The target is a PadR family transcriptional regulator from Bacillota, possibly a single domain of the protein. Its sequence is: MTRVLVLGMLDVQPLSGYDIQQVLRLSDAERWGGVLIGSIYHALKKMEKEGLVAVDSIEQTGHRQKAIYKITKKGQAHLQQLVGECLEASSVSYPSTLYSGLSFIEKISNDDALTALYHQRDALAREYAELDNGMRLKNAAMSNHIPPMTNLIFENMFAIVKQQQSFVEKAIQLLESEK

The starting design is a 65-residue minibinder: MMSRIEEILARLTPEEQEAARAAFGPLTFPSPRPGEPDDPELRAAARESLDREIEAVRQIVEAEQ

In silico complex, binder last:
Amino acid sequence: MTRVLVLGMLDVQPLSGYDIQQVLRLSDAERWGGVLIGSIYHALKKMEKEGLVAVDSIEQTGHRQKAIYKITKKGQAHLQQLVGECLEASSVSYPSTLYSGLSFIEKISNDDALTALYHQRDALAREYAELDNGMRLKNAAMSNHIPPMTNLIFENMFAIVKQQQSFVEKAIQLLESEK
Amino acid sequence: MMSRIEEILARLTPEEQEAARAAFGPLTFPSPRPGEPDDPELRAAARESLDREIEAVRQIVEAEQ
Repeated sequence: MTRVLVLGMLDVQPLSGYDIQQVLRLSDAERWGGVLIGSIYHALKKMEKEGLVAVDSIEQTGHRQKAIYKITKKGQAHLQQLVGECLEASSVSYPSTLYSGLSFIEKISNDDALTALYHQRDALAREYAELDNGMRLKNAAMSNHIPPMTNLIFENMFAIVKQQQSFVEKAIQLLESEK
Repeated sequence: MMSRIEEILARLTPEEQEAARAAFGPLTFPSPRPGEPDDPELRAAARESLDREIEAVRQIVEAEQ
């Protein structure tokens, strides 16, 4: 959720929308946080209109002018509310696109279905490798002092990818046994 | 994408590389909970960490140009 991440960062210190966007991109927030990086400026403008953030100053650096936003007292209260809502409003994300394809898998040849599932397997292997590499490098950079709640989130992200890999492997095995 | 990011990171100072790698994944800027005594050292550490991440990002963007 874009608002909780933006307000959470602004609660640390005033920031430009550009710096927020780029730090979230560097953190891979689209993967772990479900944020659309392209929505951050819209969220800042809307929250400014609602009094949750305010322009603290305008900075001229290089050939770009950027507003530095700060969180307001109302924004801090809203951040606390959003955190509670995120924790309560749990939802499981299903790979619905894959399920839809599998439900109608007999509409294409066995060979075409296997080719597509091999591509899915390869994509999942790349996702696993990216997560593993990123976590390993983060551990090294933090001298293995990653906070326990952050470690728990990583463990769950790994478990989700591993389960998807297992699911796709089983689907491949079912199709291979039909040949 | 990973080899391109690794090439860009290699051009950064070791401190910037460390900050970029530490930024991966969920955000880790701790603060005292509401109702707990304030902890100015914890807040300052969070700001310093975020500043280092911002600087690393700015250097990555410059290296991509």

The site is largely helical. The binder's second helix and the following loop lie against target residues including L26, W32, K138 and F154, while its third helix runs past target V12, Q13, D19 and V23. All structures and binding effects here come from computation, not experiment. Each mutant is made from, and compared with, the baseline, the best design up to that point.

E18N/V61E, placed in the starting design, favorably shifts predicted binding. Binder residue 18, in the second helix, rests on target A141 either way. In the third helix, V61 only grazes target Y18 and Q22, whereas E61 lies against Y18 and hydrogen bonds to it. That bond is a plausible source of the gain, though neither substitution is tested alone. Both enter the baseline.

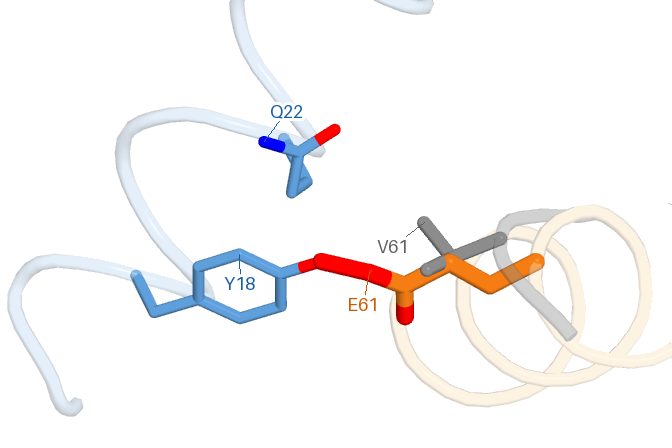
V61E beside target Y18 and Q22, with the old side chain gray, the new one orange and target residues blue. In every panel, a dashed line is a polar contact in that particular model; the text follows the consensus of the predictions, so the two can differ.

Following R21K/P26M/A46N, modelled binding is greatly reduced. K21 keeps arginine's contact with target L137, and position 46 still scarcely reaches target V12. The loop changes more: P26 sits against target W32, I153 and F154, and M26 loses F154 despite gaining a backbone hydrogen bond to target K138. Losing proline's rigid ring may unsettle the loop, but the three effects cannot be separated.

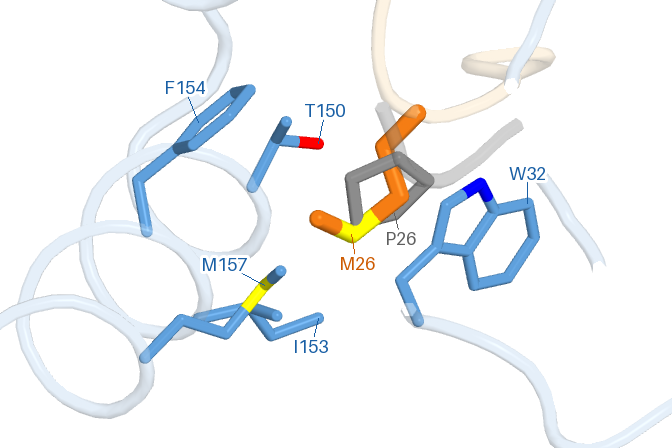
P26M with target W32, T150, I153, F154 and M157.

On this prediction, R47Y would make binding much weaker. In the third helix, R47 lies along target V12 and Q13, while tyrosine keeps only Q13. Farther away, binder F24 loses target L131. The stiff ring may fit poorly where a flexible chain lay, although these modest changes hardly explain so large a drop.

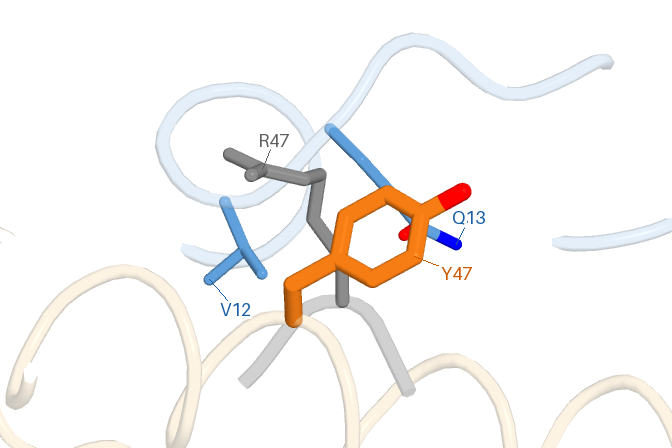
R47Y with target V12 and Q13.

A22W/F24I/G25L shifts predicted binding sharply for the worse, and no reliable complex emerges. In the baseline, the backbones of binder A22 and F24 hydrogen bond to target K138, that of G25 bonds to target S27 and W32, and the F24 ring nestles among target D28, L131, G134 and F154. Enlarging two small residues while removing the ring probably disrupts this close fit.

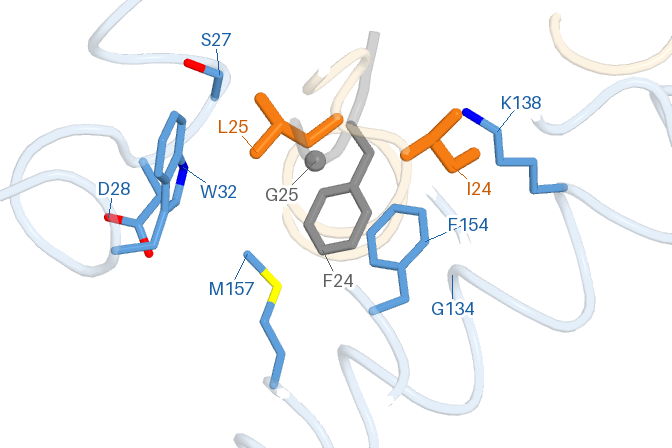
F24I/G25L with target S27, D28, W32, G134, K138 and F154.

With A22S/L50Y, computed binding falls steeply. S22 keeps the backbone bond to target K138 but trades target M142 for L137. In the third helix, L50 touches target V12, Q13, L15 and V23, and tyrosine gives up the last two. The binder shifts, separating its F24 from target F154 and its P26 from target W32. Either substitution could be responsible.

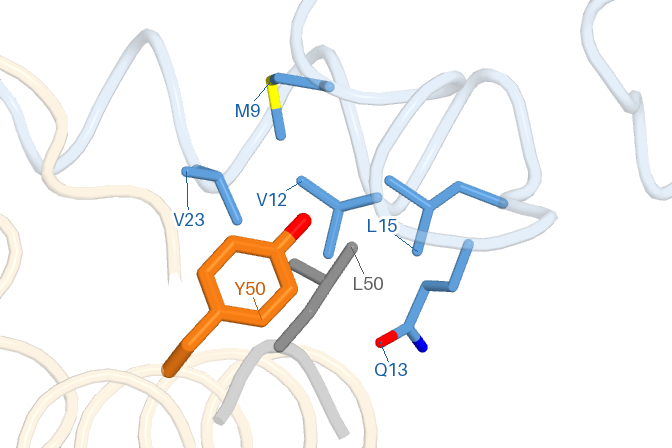
L50Y with target M9, V12, Q13, L15 and V23.

A20L is predicted to make binding far weaker. Both side chains meet target L26 from the second helix, and the only contact lost is between binder R47 and target V12. Leucine may crowd a space suited to alanine, but the contacts do not establish a cause.

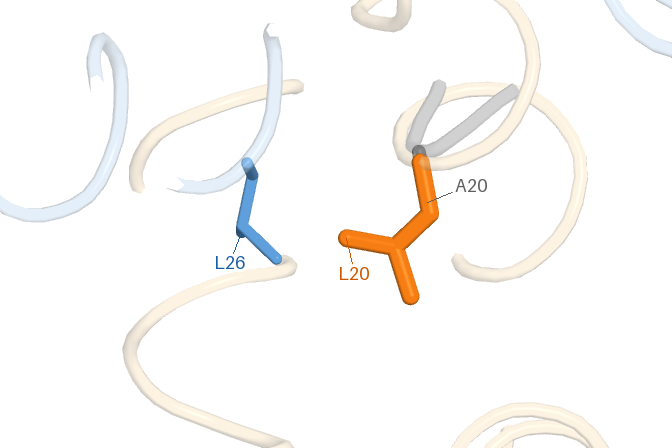
A20L with target L26.

A22P/A23I, placed in the baseline, has a strongly unfavorable modelled effect. P22 loses the backbone bond to target K138 and the contact with M142, while I23 leaves target L26 for D28 and E130. The binder repositions, and a new salt bridge from its E53 to target K138 does not compensate. Proline and β-branched isoleucine both favor helices less than alanine, so the end of the second helix may be distorted.

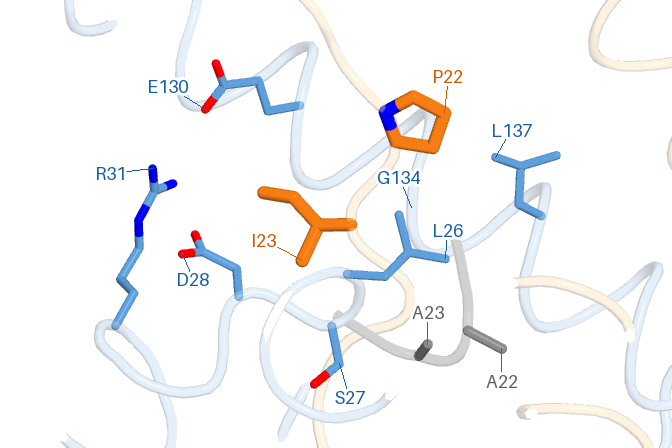
A22P/A23I, with the old binder laid onto the new pose, near target L26, S27, D28, E130, G134 and L137.

Following A22I alone, predicted binding is greatly reduced. The backbone bond to target K138 survives, but the M142 contact disappears, and binder F24 and L27 lose target L131 and W32, respectively. Since the tryptophan, serine and proline mutants also fare badly, this position seems to need alanine's combination of small size and helix preference.

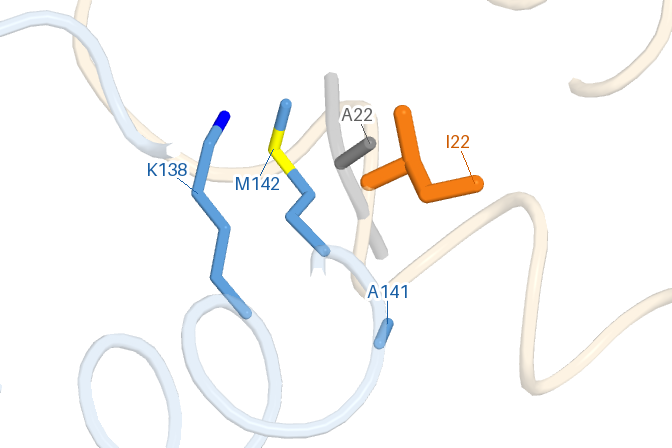
A22I with target K138, A141 and M142.

By the same computation, R21I/A23E would make binding much weaker. I21 adds target K138 and A141 to arginine's contact with L137, and E23 still meets target L26, though binder F24 loses target L131. A carboxylate against leucine may be costly, as may isoleucine in the helix. Touching more target residues does not guarantee a better interface.

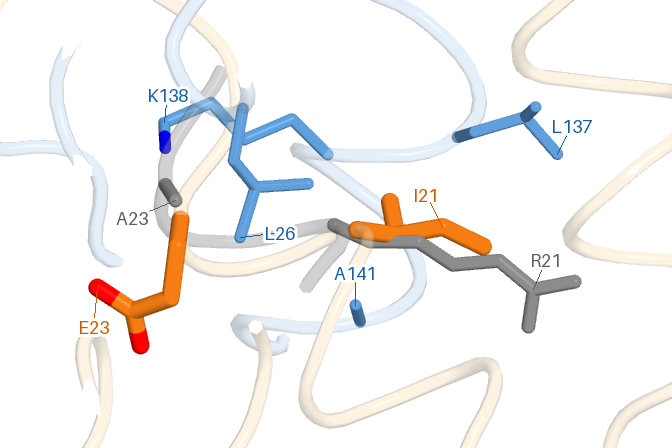
R21I/A23E with target L26, L137, K138 and A141.

T28N shifts predicted binding favorably. This loop residue stays against target P147 but gives up threonine's hydrogen bond to target T150, so the contacts do not account for the gain. Asparagine may simply suit the loop's backbone shape better. N28 joins the baseline.

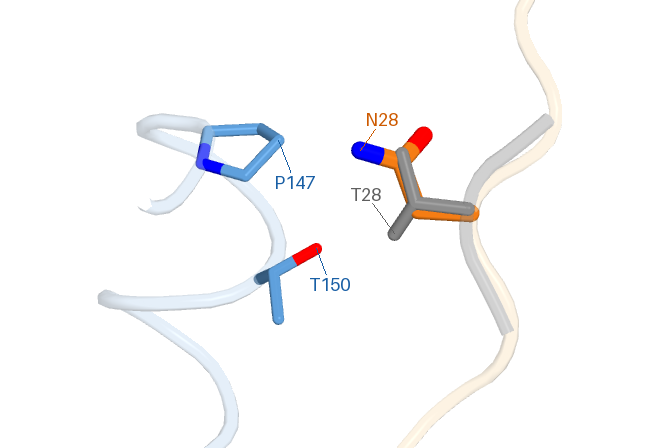
T28N with target P147 and T150.

After P26A, modelled binding drops severely, and the binder can no longer be placed with confidence. Alanine offers less surface to target W32, I153 and F154 and leaves the backbone freer. Because the larger methionine also appears in a much poorer mutant, proline's shape and rigidity probably matter beyond hydrophobicity alone.

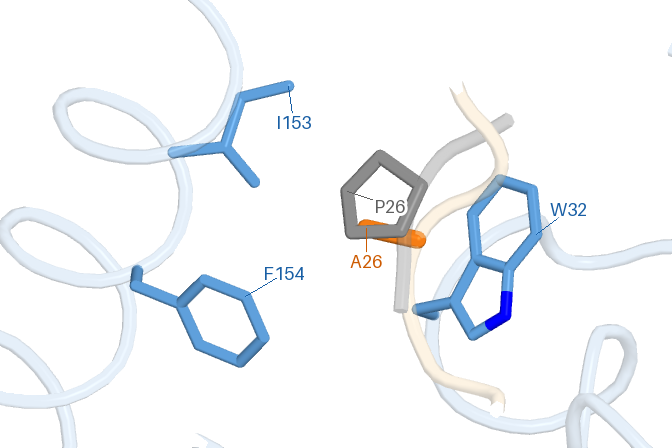
P26A with target W32, I153 and F154.

L50F/E53L is expected to weaken binding. F50 keeps leucine's partners and adds target M9, and L53 settles onto target V23, which glutamate only brushed. However, binder A23 and V57 lose target L26, and binder L27 exchanges target L24 for V23 and S27. As with tyrosine, a ring at position 50 may disturb the surrounding fit, though its effect is not isolated.

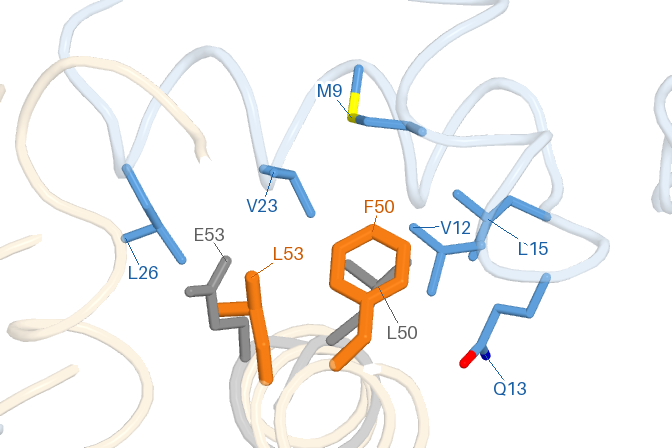
L50F/E53L with target M9, V12, Q13, L15, V23 and L26.

F24H/L27E/E53Y shifts computed binding very unfavorably, leaving no dependable pose. Binder F24 had occupied a mostly nonpolar patch including target L131, M135 and F154, and binder L27 had lain against target M9, L24 and W32. Burying a polar ring and a charge there is a likely cause. The contribution of Y53, at a previously marginal position, is unknown.

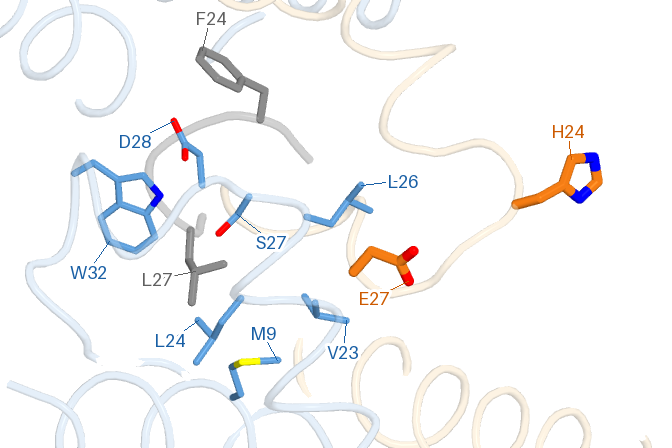
F24H/L27E, with the mutant laid onto the earlier design's pose, near target M9, V23, L24, L26, S27, D28 and W32.

Following R47N/R58Y, predicted binding is essentially unaltered. N47 withdraws almost entirely from target V12 and Q13. Binder R58 forms a salt bridge with target D19 but sits near the like charge of target K66, whereas neutral Y58 hydrogen bonds to both. A loss and a gain may cancel, or both may be small. The baseline is retained.

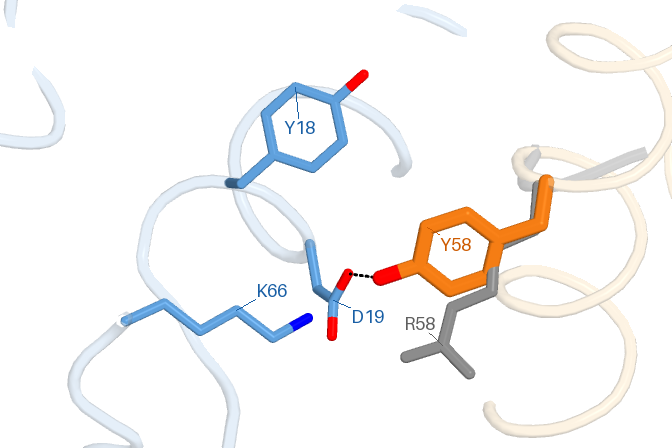
R58Y with target Y18, D19 and K66.

On this prediction, G25Y would make binding far weaker. Tyrosine keeps the backbone bond to target S27 and reaches target W32 and M157, but the backbone bond to W32 is gone. Binder P26 also loses W32, and binder L27 loses target M9. Glycine apparently allows a close approach that a bulky side chain prevents, consistent with the earlier leucine mutant.

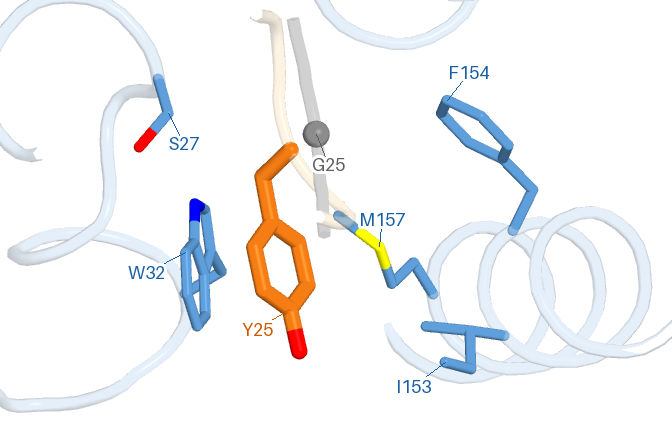
G25Y with target S27, W32, I153, F154 and M157.

I54V leaves modelled binding about where it was. Valine still meets target D19 from the third helix, although nearby binder L50 loses target L15 and V23. Isoleucine's extra carbon seems to matter little, and the baseline keeps I54.

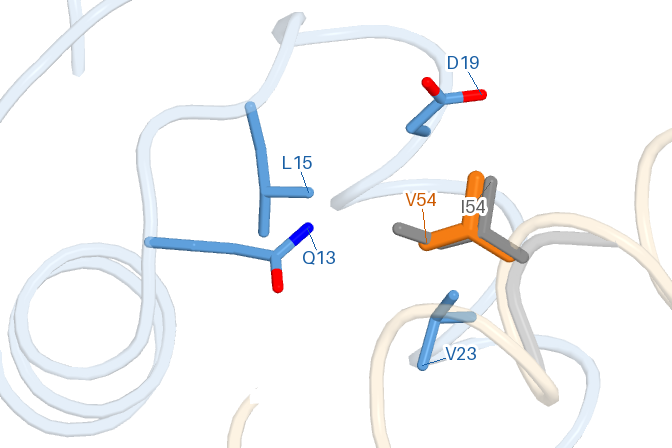
I54V with target Q13, L15, D19 and V23.

With A46S/E53F/R58H, predicted binding is enhanced. S46 remains as remote from target V12 as alanine was. F53 lays a nonpolar ring on target V23, and H58 replaces the salt bridge to target D19 with a hydrogen bond, without the like-charge pairing with K66. Better burial and less repulsion could both contribute, but neither is isolated. All three substitutions pass into the baseline.

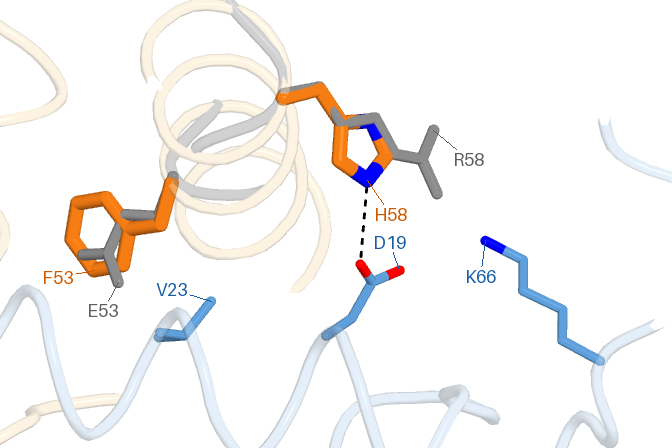
E53F/R58H with target D19, V23 and K66.

R21Y/I54Q/V57L is computed to make binding much weaker. Y21 still meets target L137, and L57 keeps valine's partners, target Q22, V23 and L26. Q54 forms hydrogen bonds to target Q13 and D19, but binder H58 loses its own bond to D19, and binder A20 and P26 lose target L26 and T150, respectively. Glutamine may compete with histidine, or the larger side chains may displace their neighbors.

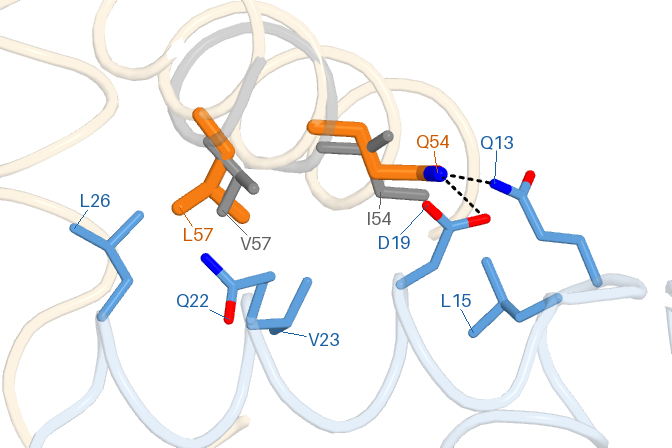
I54Q/V57L with target Q13, L15, D19, Q22, V23 and L26.

The best design overall carries E18N/T28N/A46S/E53F/R58H/V61E. It is predicted to bind far better than the starting design, with a confidently modelled interface: MMSRIEEILARLTPEEQNAARAAFGPLNFPSPRPGEPDDPELRAASRESLDRFIEAVHQIEEAEQ

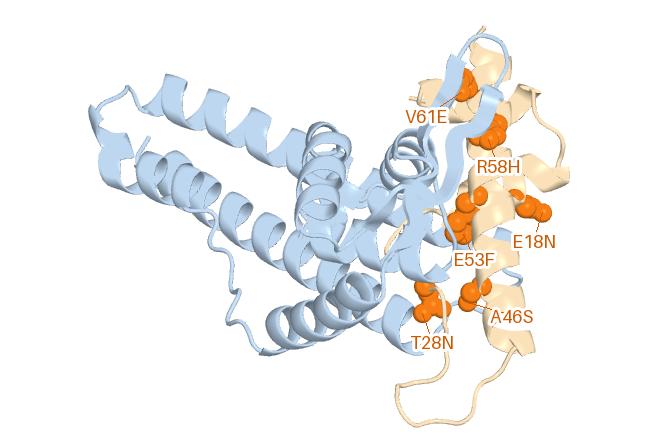
The final complex, with the target pale blue, the binder pale orange and the side chains that differ from the start as orange spheres.

For this target, the predictions favor a closely fitted core running from the binder's second helix into its loop. Alanine suits positions 20 and 22, and probably 23. G25 lets the backbone bond to target S27 and W32, and P26 supplies a rigid ring against target W32, I153 and F154. F24 and L27 appear to need their nonpolar character, and R21 is best retained, although these are only changed in combination. At the loop's position 28, asparagine is preferred to threonine.

Along the third helix, the predictions favor leucine at 50 and nonpolar residues at 53, 54 and 57, with F53 on target V23. Farther along, they favor a neutral hydrogen-bonding residue at 58 near target D19 and K66, and glutamate at 61 facing target Y18, though both preferences come from combined substitutions. They argue against bulk at 20, 22 and 25, replacement of P26, tyrosine at 47, rings at 50, and polar groups in the loop's hydrophobic contacts.